The target was a DUF4325 domain-containing protein from Sulfobacillus, possibly a single domain of it: MEPLIIDCAAFCHSPILGQRAQAQPLRTLLETHIAQNHPVICDFRGVEVLTSAFMDECFGQLWDHVPHDTLRTLIRVRHLNANNHAIWQFVLAHRNTASHPRHNDA

The starting design was a 76-residue helical minibinder: MSRKEKTDVLIDQVAEVYVKFHRTMKEERGEEAERKNLKYYKKMMRILKKIKKLDPPTSEFFGQLVKNLVNMFLNQ

The binder met the target with helices 1 and 3. Along helix 1, K4 and D8 hydrogen-bonded to target H94, while D12 and K26 formed salt bridges with target R20 and E48, respectively. Binder A15 rested on target T51, and H22 on target V49. On helix 3, T58, F61, F62 and L65 covered a largely hydrophobic patch around target A86, I87 and F90. Binder Y18, N68 and the L65 backbone hydrogen-bonded to target N83.

All structures and binding effects here were computed rather than observed. Each substitution was made in the best design so far, called the parent.

## Design 1: position 26

Our model estimated that K to R at position 26 diminished binding. Arginine kept the salt bridge to target E48 and also lay against that residue, so the contacts did not explain the decline. Lysine stayed.

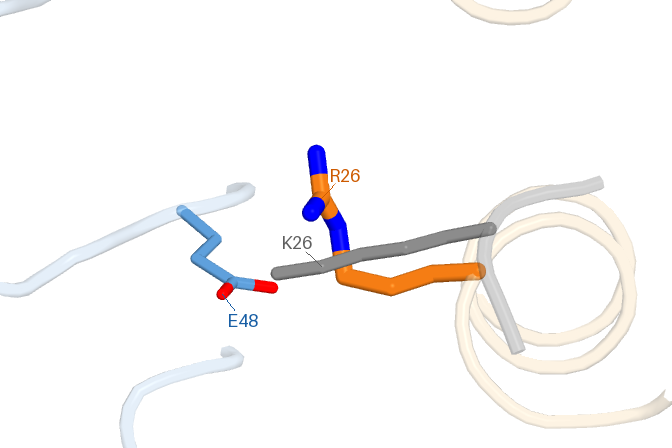
K to R at position 26 beside target E48, with the old side chain gray, the new one orange and target residues blue. The close-ups each come from a single predicted structure, whose polar contacts are dashed; the text follows the consensus of the predictions, so the two can differ.

## Design 2: position 61

Should the binder carry F to L at position 61, the prediction ran, its affinity would fall sharply. Phenylalanine had covered target A86, I87 and F90, whereas the variant could not be placed reliably. Leucine was probably too small to span this patch, and the ring was retained.

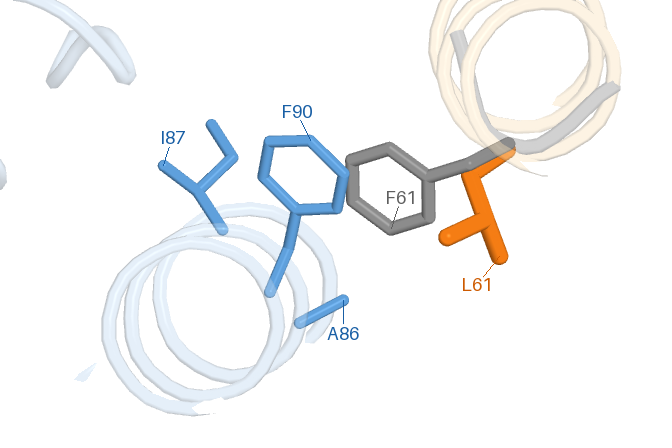
F to L at position 61, overlaid on the parent's pose, with target A86, I87 and F90.

## Design 3: position 19

Benchmarked against the parent, the variant with V to H at position 19 ranked far lower for predicted binding and was dropped. Valine had grazed target I16, G18, V49 and T51. The larger, polar histidine may not have fitted among them, although its pose was too uncertain to tell.

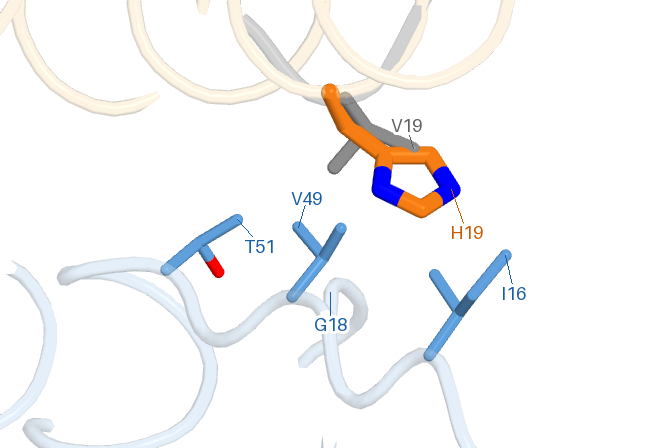
V to H at position 19, overlaid on the parent's pose, with target I16, G18, V49 and T51.

## Design 4: position 58

T to S at position 58 was expected to lower affinity greatly. Both residues lay against target F90, but serine lacks threonine's methyl branch and perhaps covered the ring less fully. Threonine was kept.

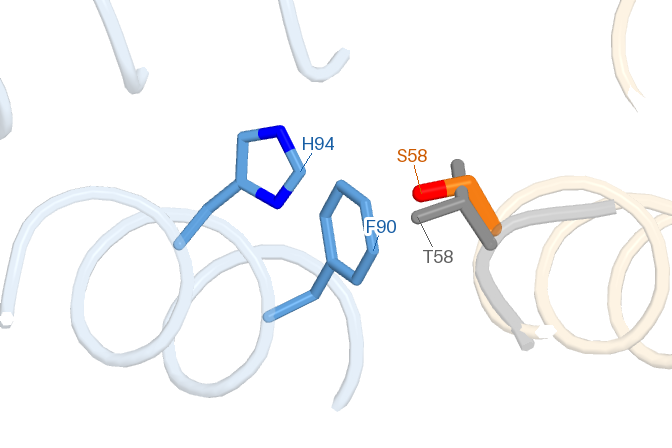
T to S at position 58, with target F90 and H94.

## Design 5: position 15

With A to V at position 15, the binder's modelled hold loosened severely. Alanine had sat against target T51, and valine yielded no trustworthy pose. Its extra methyl groups may have crowded the target loop, and the parent stood.

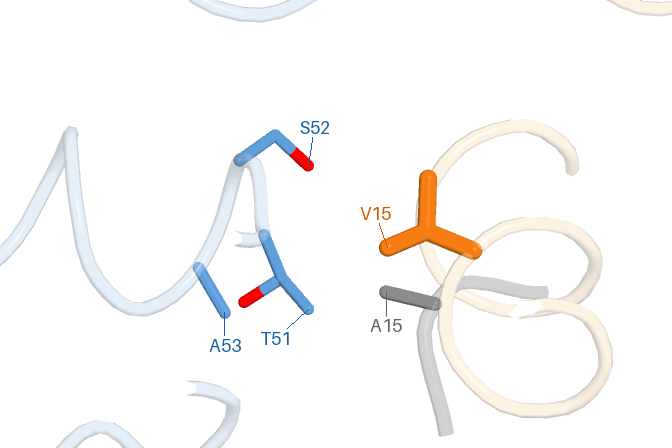
A to V at position 15, with target T51, S52 and A53.

## Design 6: position 23

According to the prediction, R to K at position 23 made the binder little better or worse at holding the target. Arginine had only brushed target I16 and lysine made no lasting contact, so little seemed at stake. The substitution was not adopted.

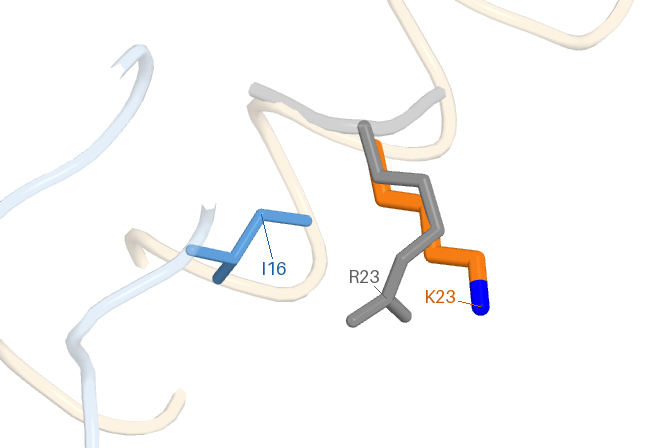
R to K at position 23, with target I16.

## Design 7: position 34

Our model estimated that E to K at position 34 boosted binding, and this design became the parent. Neither residue, on helix 2, consistently touched the target. Binder Y18 gained contact with target V49, but it had also done so in designs 1 and 6 without an improvement. The charge reversal may have acted indirectly, but the contacts left the gain unexplained.

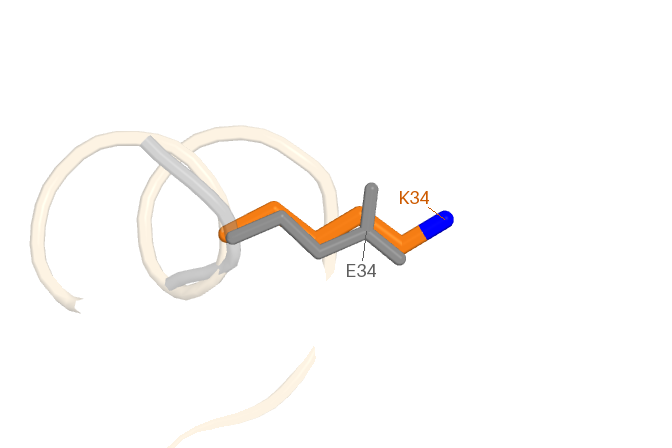
E to K at position 34, with no target residue near enough to draw.

## Design 8: position 73

Were the binder to carry F to Y at position 73, its computed affinity would fall. Neither ring, near the end of helix 3, engaged the target steadily, so the interface offered no reason for the added hydroxyl's cost. Phenylalanine remained.

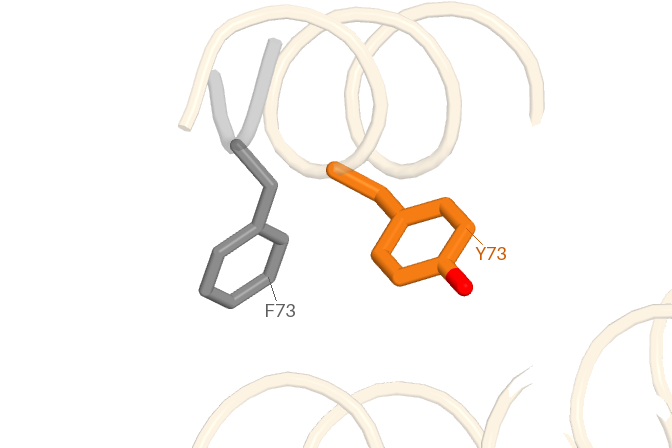
F to Y at position 73, with the parent overlaid on the new pose and no target residue in range.

## Design 9: position 15

Compared with the parent, the variant with A to G at position 15 ranked far higher for predicted binding and was carried forward. Alanine had pressed on target T51, which glycine scarcely reached. Together with the valine result, this suggested that even a methyl group hindered helix 1 from settling against the loop. Removing a contact can help where space is tight.

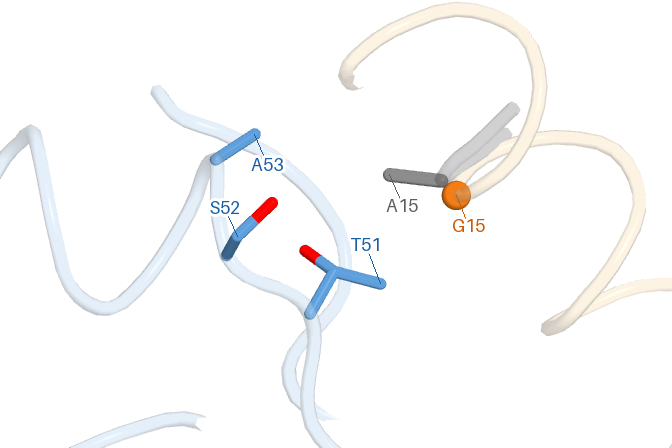
A to G at position 15, with target T51, S52 and A53.

## Design 10: position 65

L to A at position 65 was expected to reduce affinity steeply and was discarded. Leucine had nestled against target N83 and I87, its backbone hydrogen-bonded to N83. Alanine lost these contacts, the pose shifted, and binder K26 ceased to rest against target E48. The larger side chain probably both buried surface and held the backbone in place.

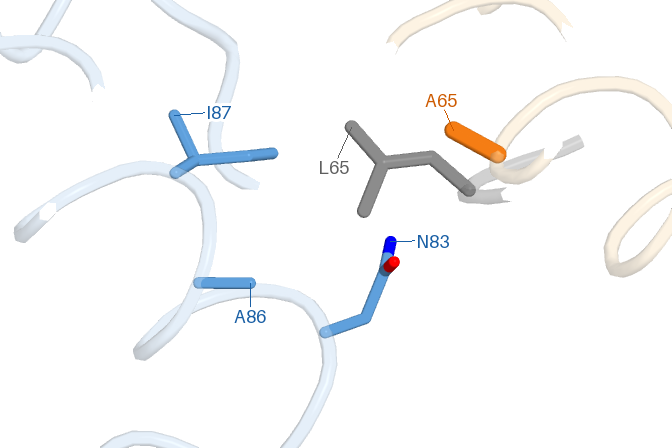
L to A at position 65, with target N83, A86 and I87.

## Design 11: position 26

With K to N at position 26, the predicted hold on the target loosened. Short, neutral asparagine hardly reached target E48 and could not replace the salt bridge. The hydrogen bonds from binder Y18, L65 and N68 to target N83 also vanished, suggesting that the bridge steadied the wider interface. Lysine was retained.

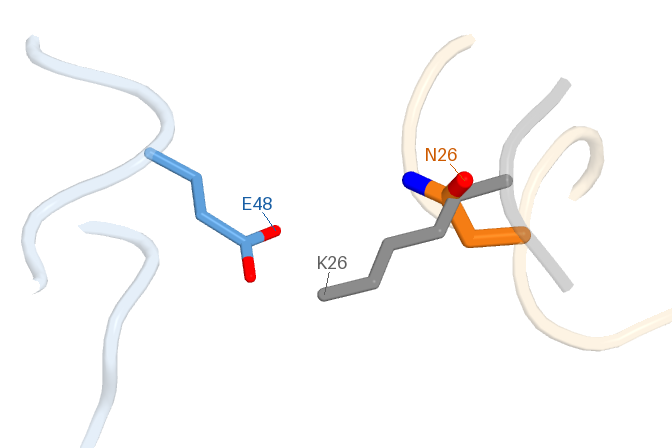
K to N at position 26, with target E48.

## Design 12: position 8

According to the prediction, D to E at position 8 left the binder about as good at holding the target. The longer glutamate lost aspartate's hydrogen bond to target H94, implying that this bond contributed little. The parent was unchanged.

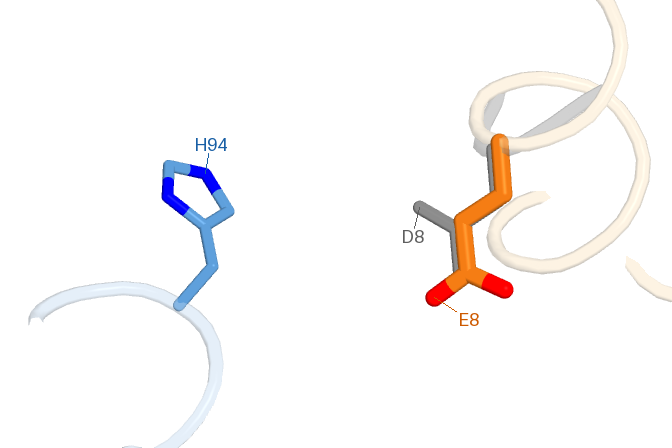
D to E at position 8, with target H94.

## Design 13: position 18

Our model estimated that Y to W at position 18 greatly diminished binding. Tryptophan kept contact with target V49 and added L50 and T51, but lost the hydrogen bond to N83. Binder L65 also lost its bond to that residue, while K26 and F61 lost packing against target E48 and I87, respectively. The bulkier ring apparently gained surface at the expense of fit, and tyrosine stayed.

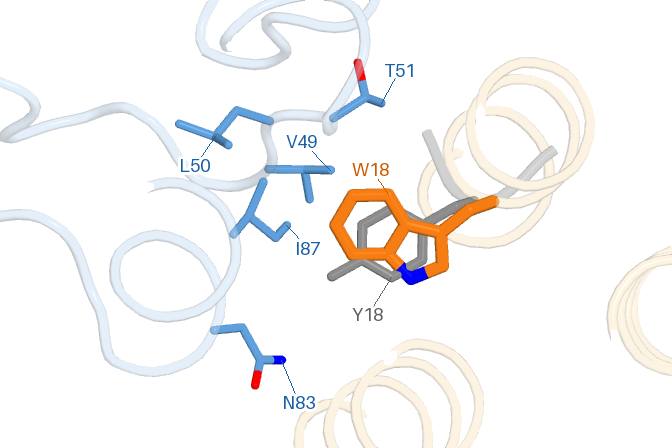
Y to W at position 18, with target V49, L50, T51, N83 and I87.

## Design 14: position 8

Should the binder carry D to Y at position 8, its predicted affinity would hold roughly steady. Tyrosine merely skimmed target H94 instead of bonding to it, and binder K26 and F61 lost some packing. Position 8 again seemed tolerant, and aspartate was kept.

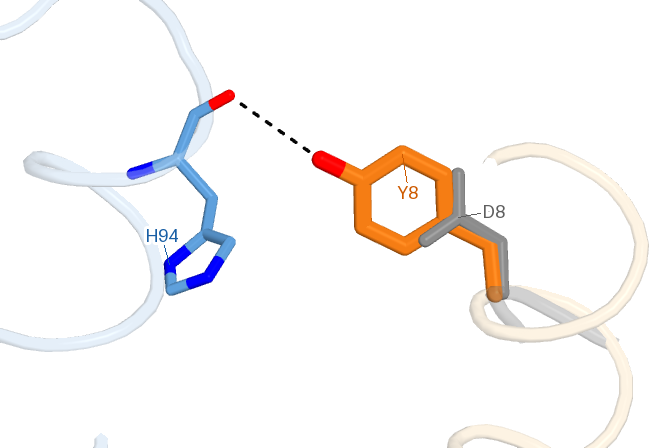
D to Y at position 8, with target H94.

## Design 15: position 22

Set against the parent, the variant with H to I at position 22 ranked far lower for computed binding and was rejected. Isoleucine still touched target V49, and binder R23 gained contact with target I16. However, binder K26 lost packing against target E48, and L65 its bond to target N83. A branched side chain may have seated the helix less well than a flat ring.

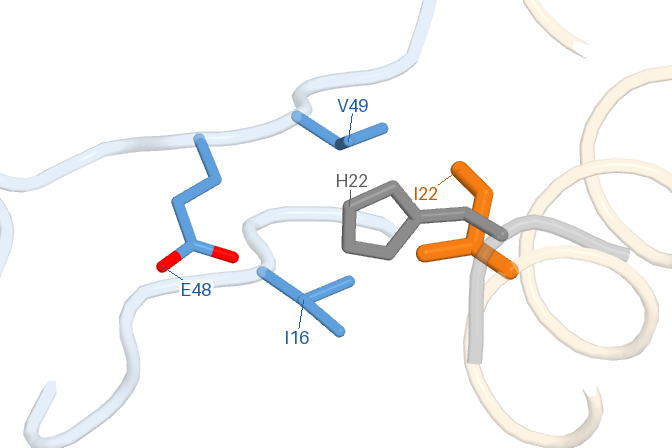
H to I at position 22, with target I16, E48 and V49.

## Design 16: position 26

K to Y at position 26 was expected to lower affinity drastically. Tyrosine gave up both the salt bridge and the packing with target E48. Binder H22 now touched that glutamate, but apparently could not make up for the missing charge. Lysine remained.

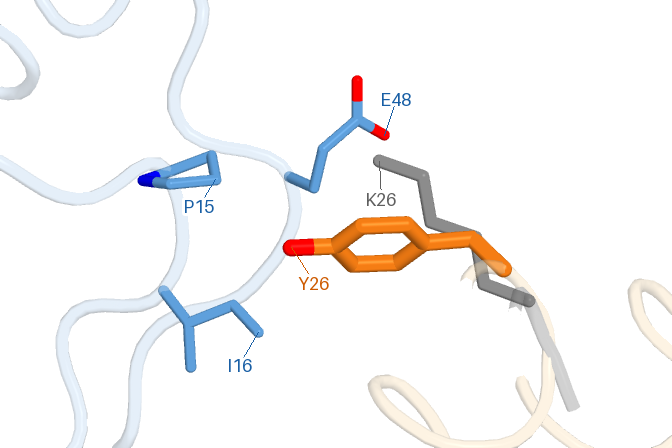
K to Y at position 26, with target P15, I16 and E48.

## Design 17: position 58

With T to V at position 58, the modelled hold was essentially unchanged, and the parent stood. Valine, similar to threonine in shape, also lay against target F90. Read alongside the serine result, this suggested that the branch mattered more than the hydroxyl.

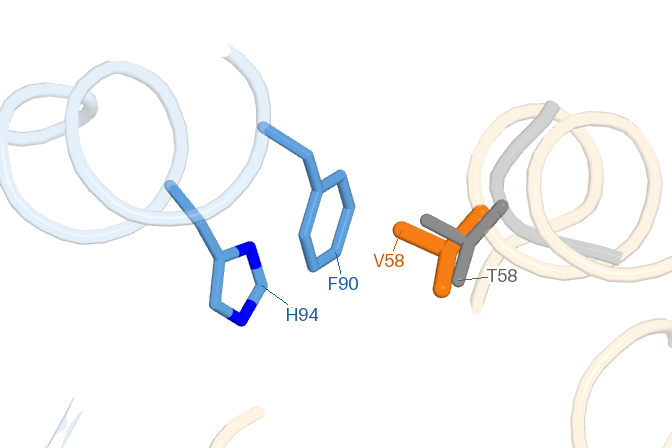
T to V at position 58, with target F90 and H94.

## Design 18: position 22

According to the prediction, H to Y at position 22 made the binder better at holding the target, and it became the parent. Tyrosine preserved the contact with target V49, reached I16 and E48, and hydrogen-bonded to E48. Binder R23 settled against target I16, while K26 lost its packing but kept its salt bridge. A longer ring tipped with a hydroxyl plausibly suited this partly hydrophobic, partly acidic surface.

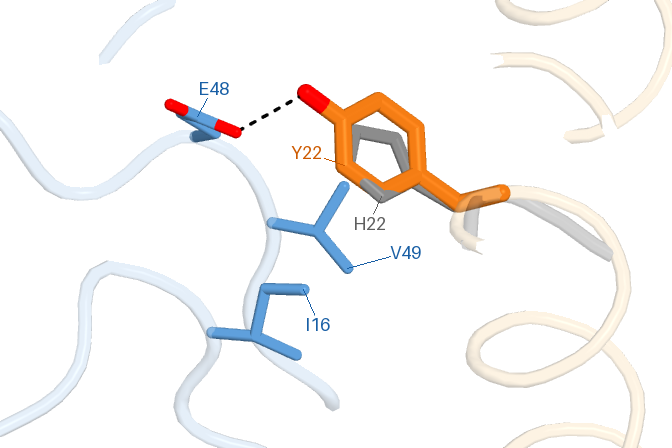
H to Y at position 22, with target I16, E48 and V49.

## Design 19: position 18

Our model estimated that Y to G at position 18 severely weakened binding. Glycine lost the contacts with target V49 and N83. Binder K4 gained contact with target A98, but the K26 salt bridge and L65 backbone bond disappeared. Tyrosine, which seemed to brace both parts of the interface, was kept.

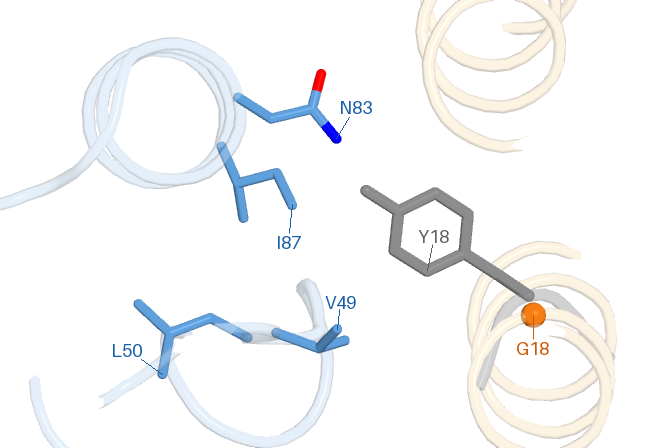
Y to G at position 18, with target V49, L50, N83 and I87.

## What the predictions favored

Design 18 was the best overall, ranking far above the start for predicted binding, with a confidently modelled interface. It combined E to K at position 34, A to G at position 15 and H to Y at position 22: MSRKEKTDVLIDQVGEVYVKFYRTMKEERGEEAKRKNLKYYKKMMRILKKIKKLDPPTSEFFGQLVKNLVNMFLNQ

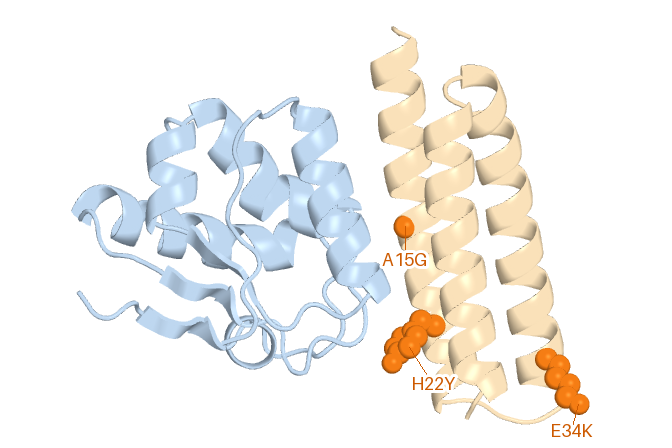
The final complex, with the target pale blue, the binder pale orange and side chains differing from the start as orange spheres.

On binder helix 3, the predictions favored large hydrophobic residues, F61 and L65, over the target surface from N83 to F90, with a branched threonine or valine at position 58. Binder I11, D12, F62 and N68 also made contacts but were never varied.

On helix 1, they favored glycine at position 15 opposite target T51, tyrosine at 18 to bond with target N83, and tyrosine at 22 with lysine at 26 to engage target E48. Positions 8 and 23 tolerated the substitutions tried. Away from the interface, binder K34 and F73 were preferred for unclear reasons.

The changes to avoid, by these predictions, were adding bulk at binder positions 15 and 19, trimming the side chains at 58, 61 and 65, removing the ring at 22, and replacing Y18 or K26.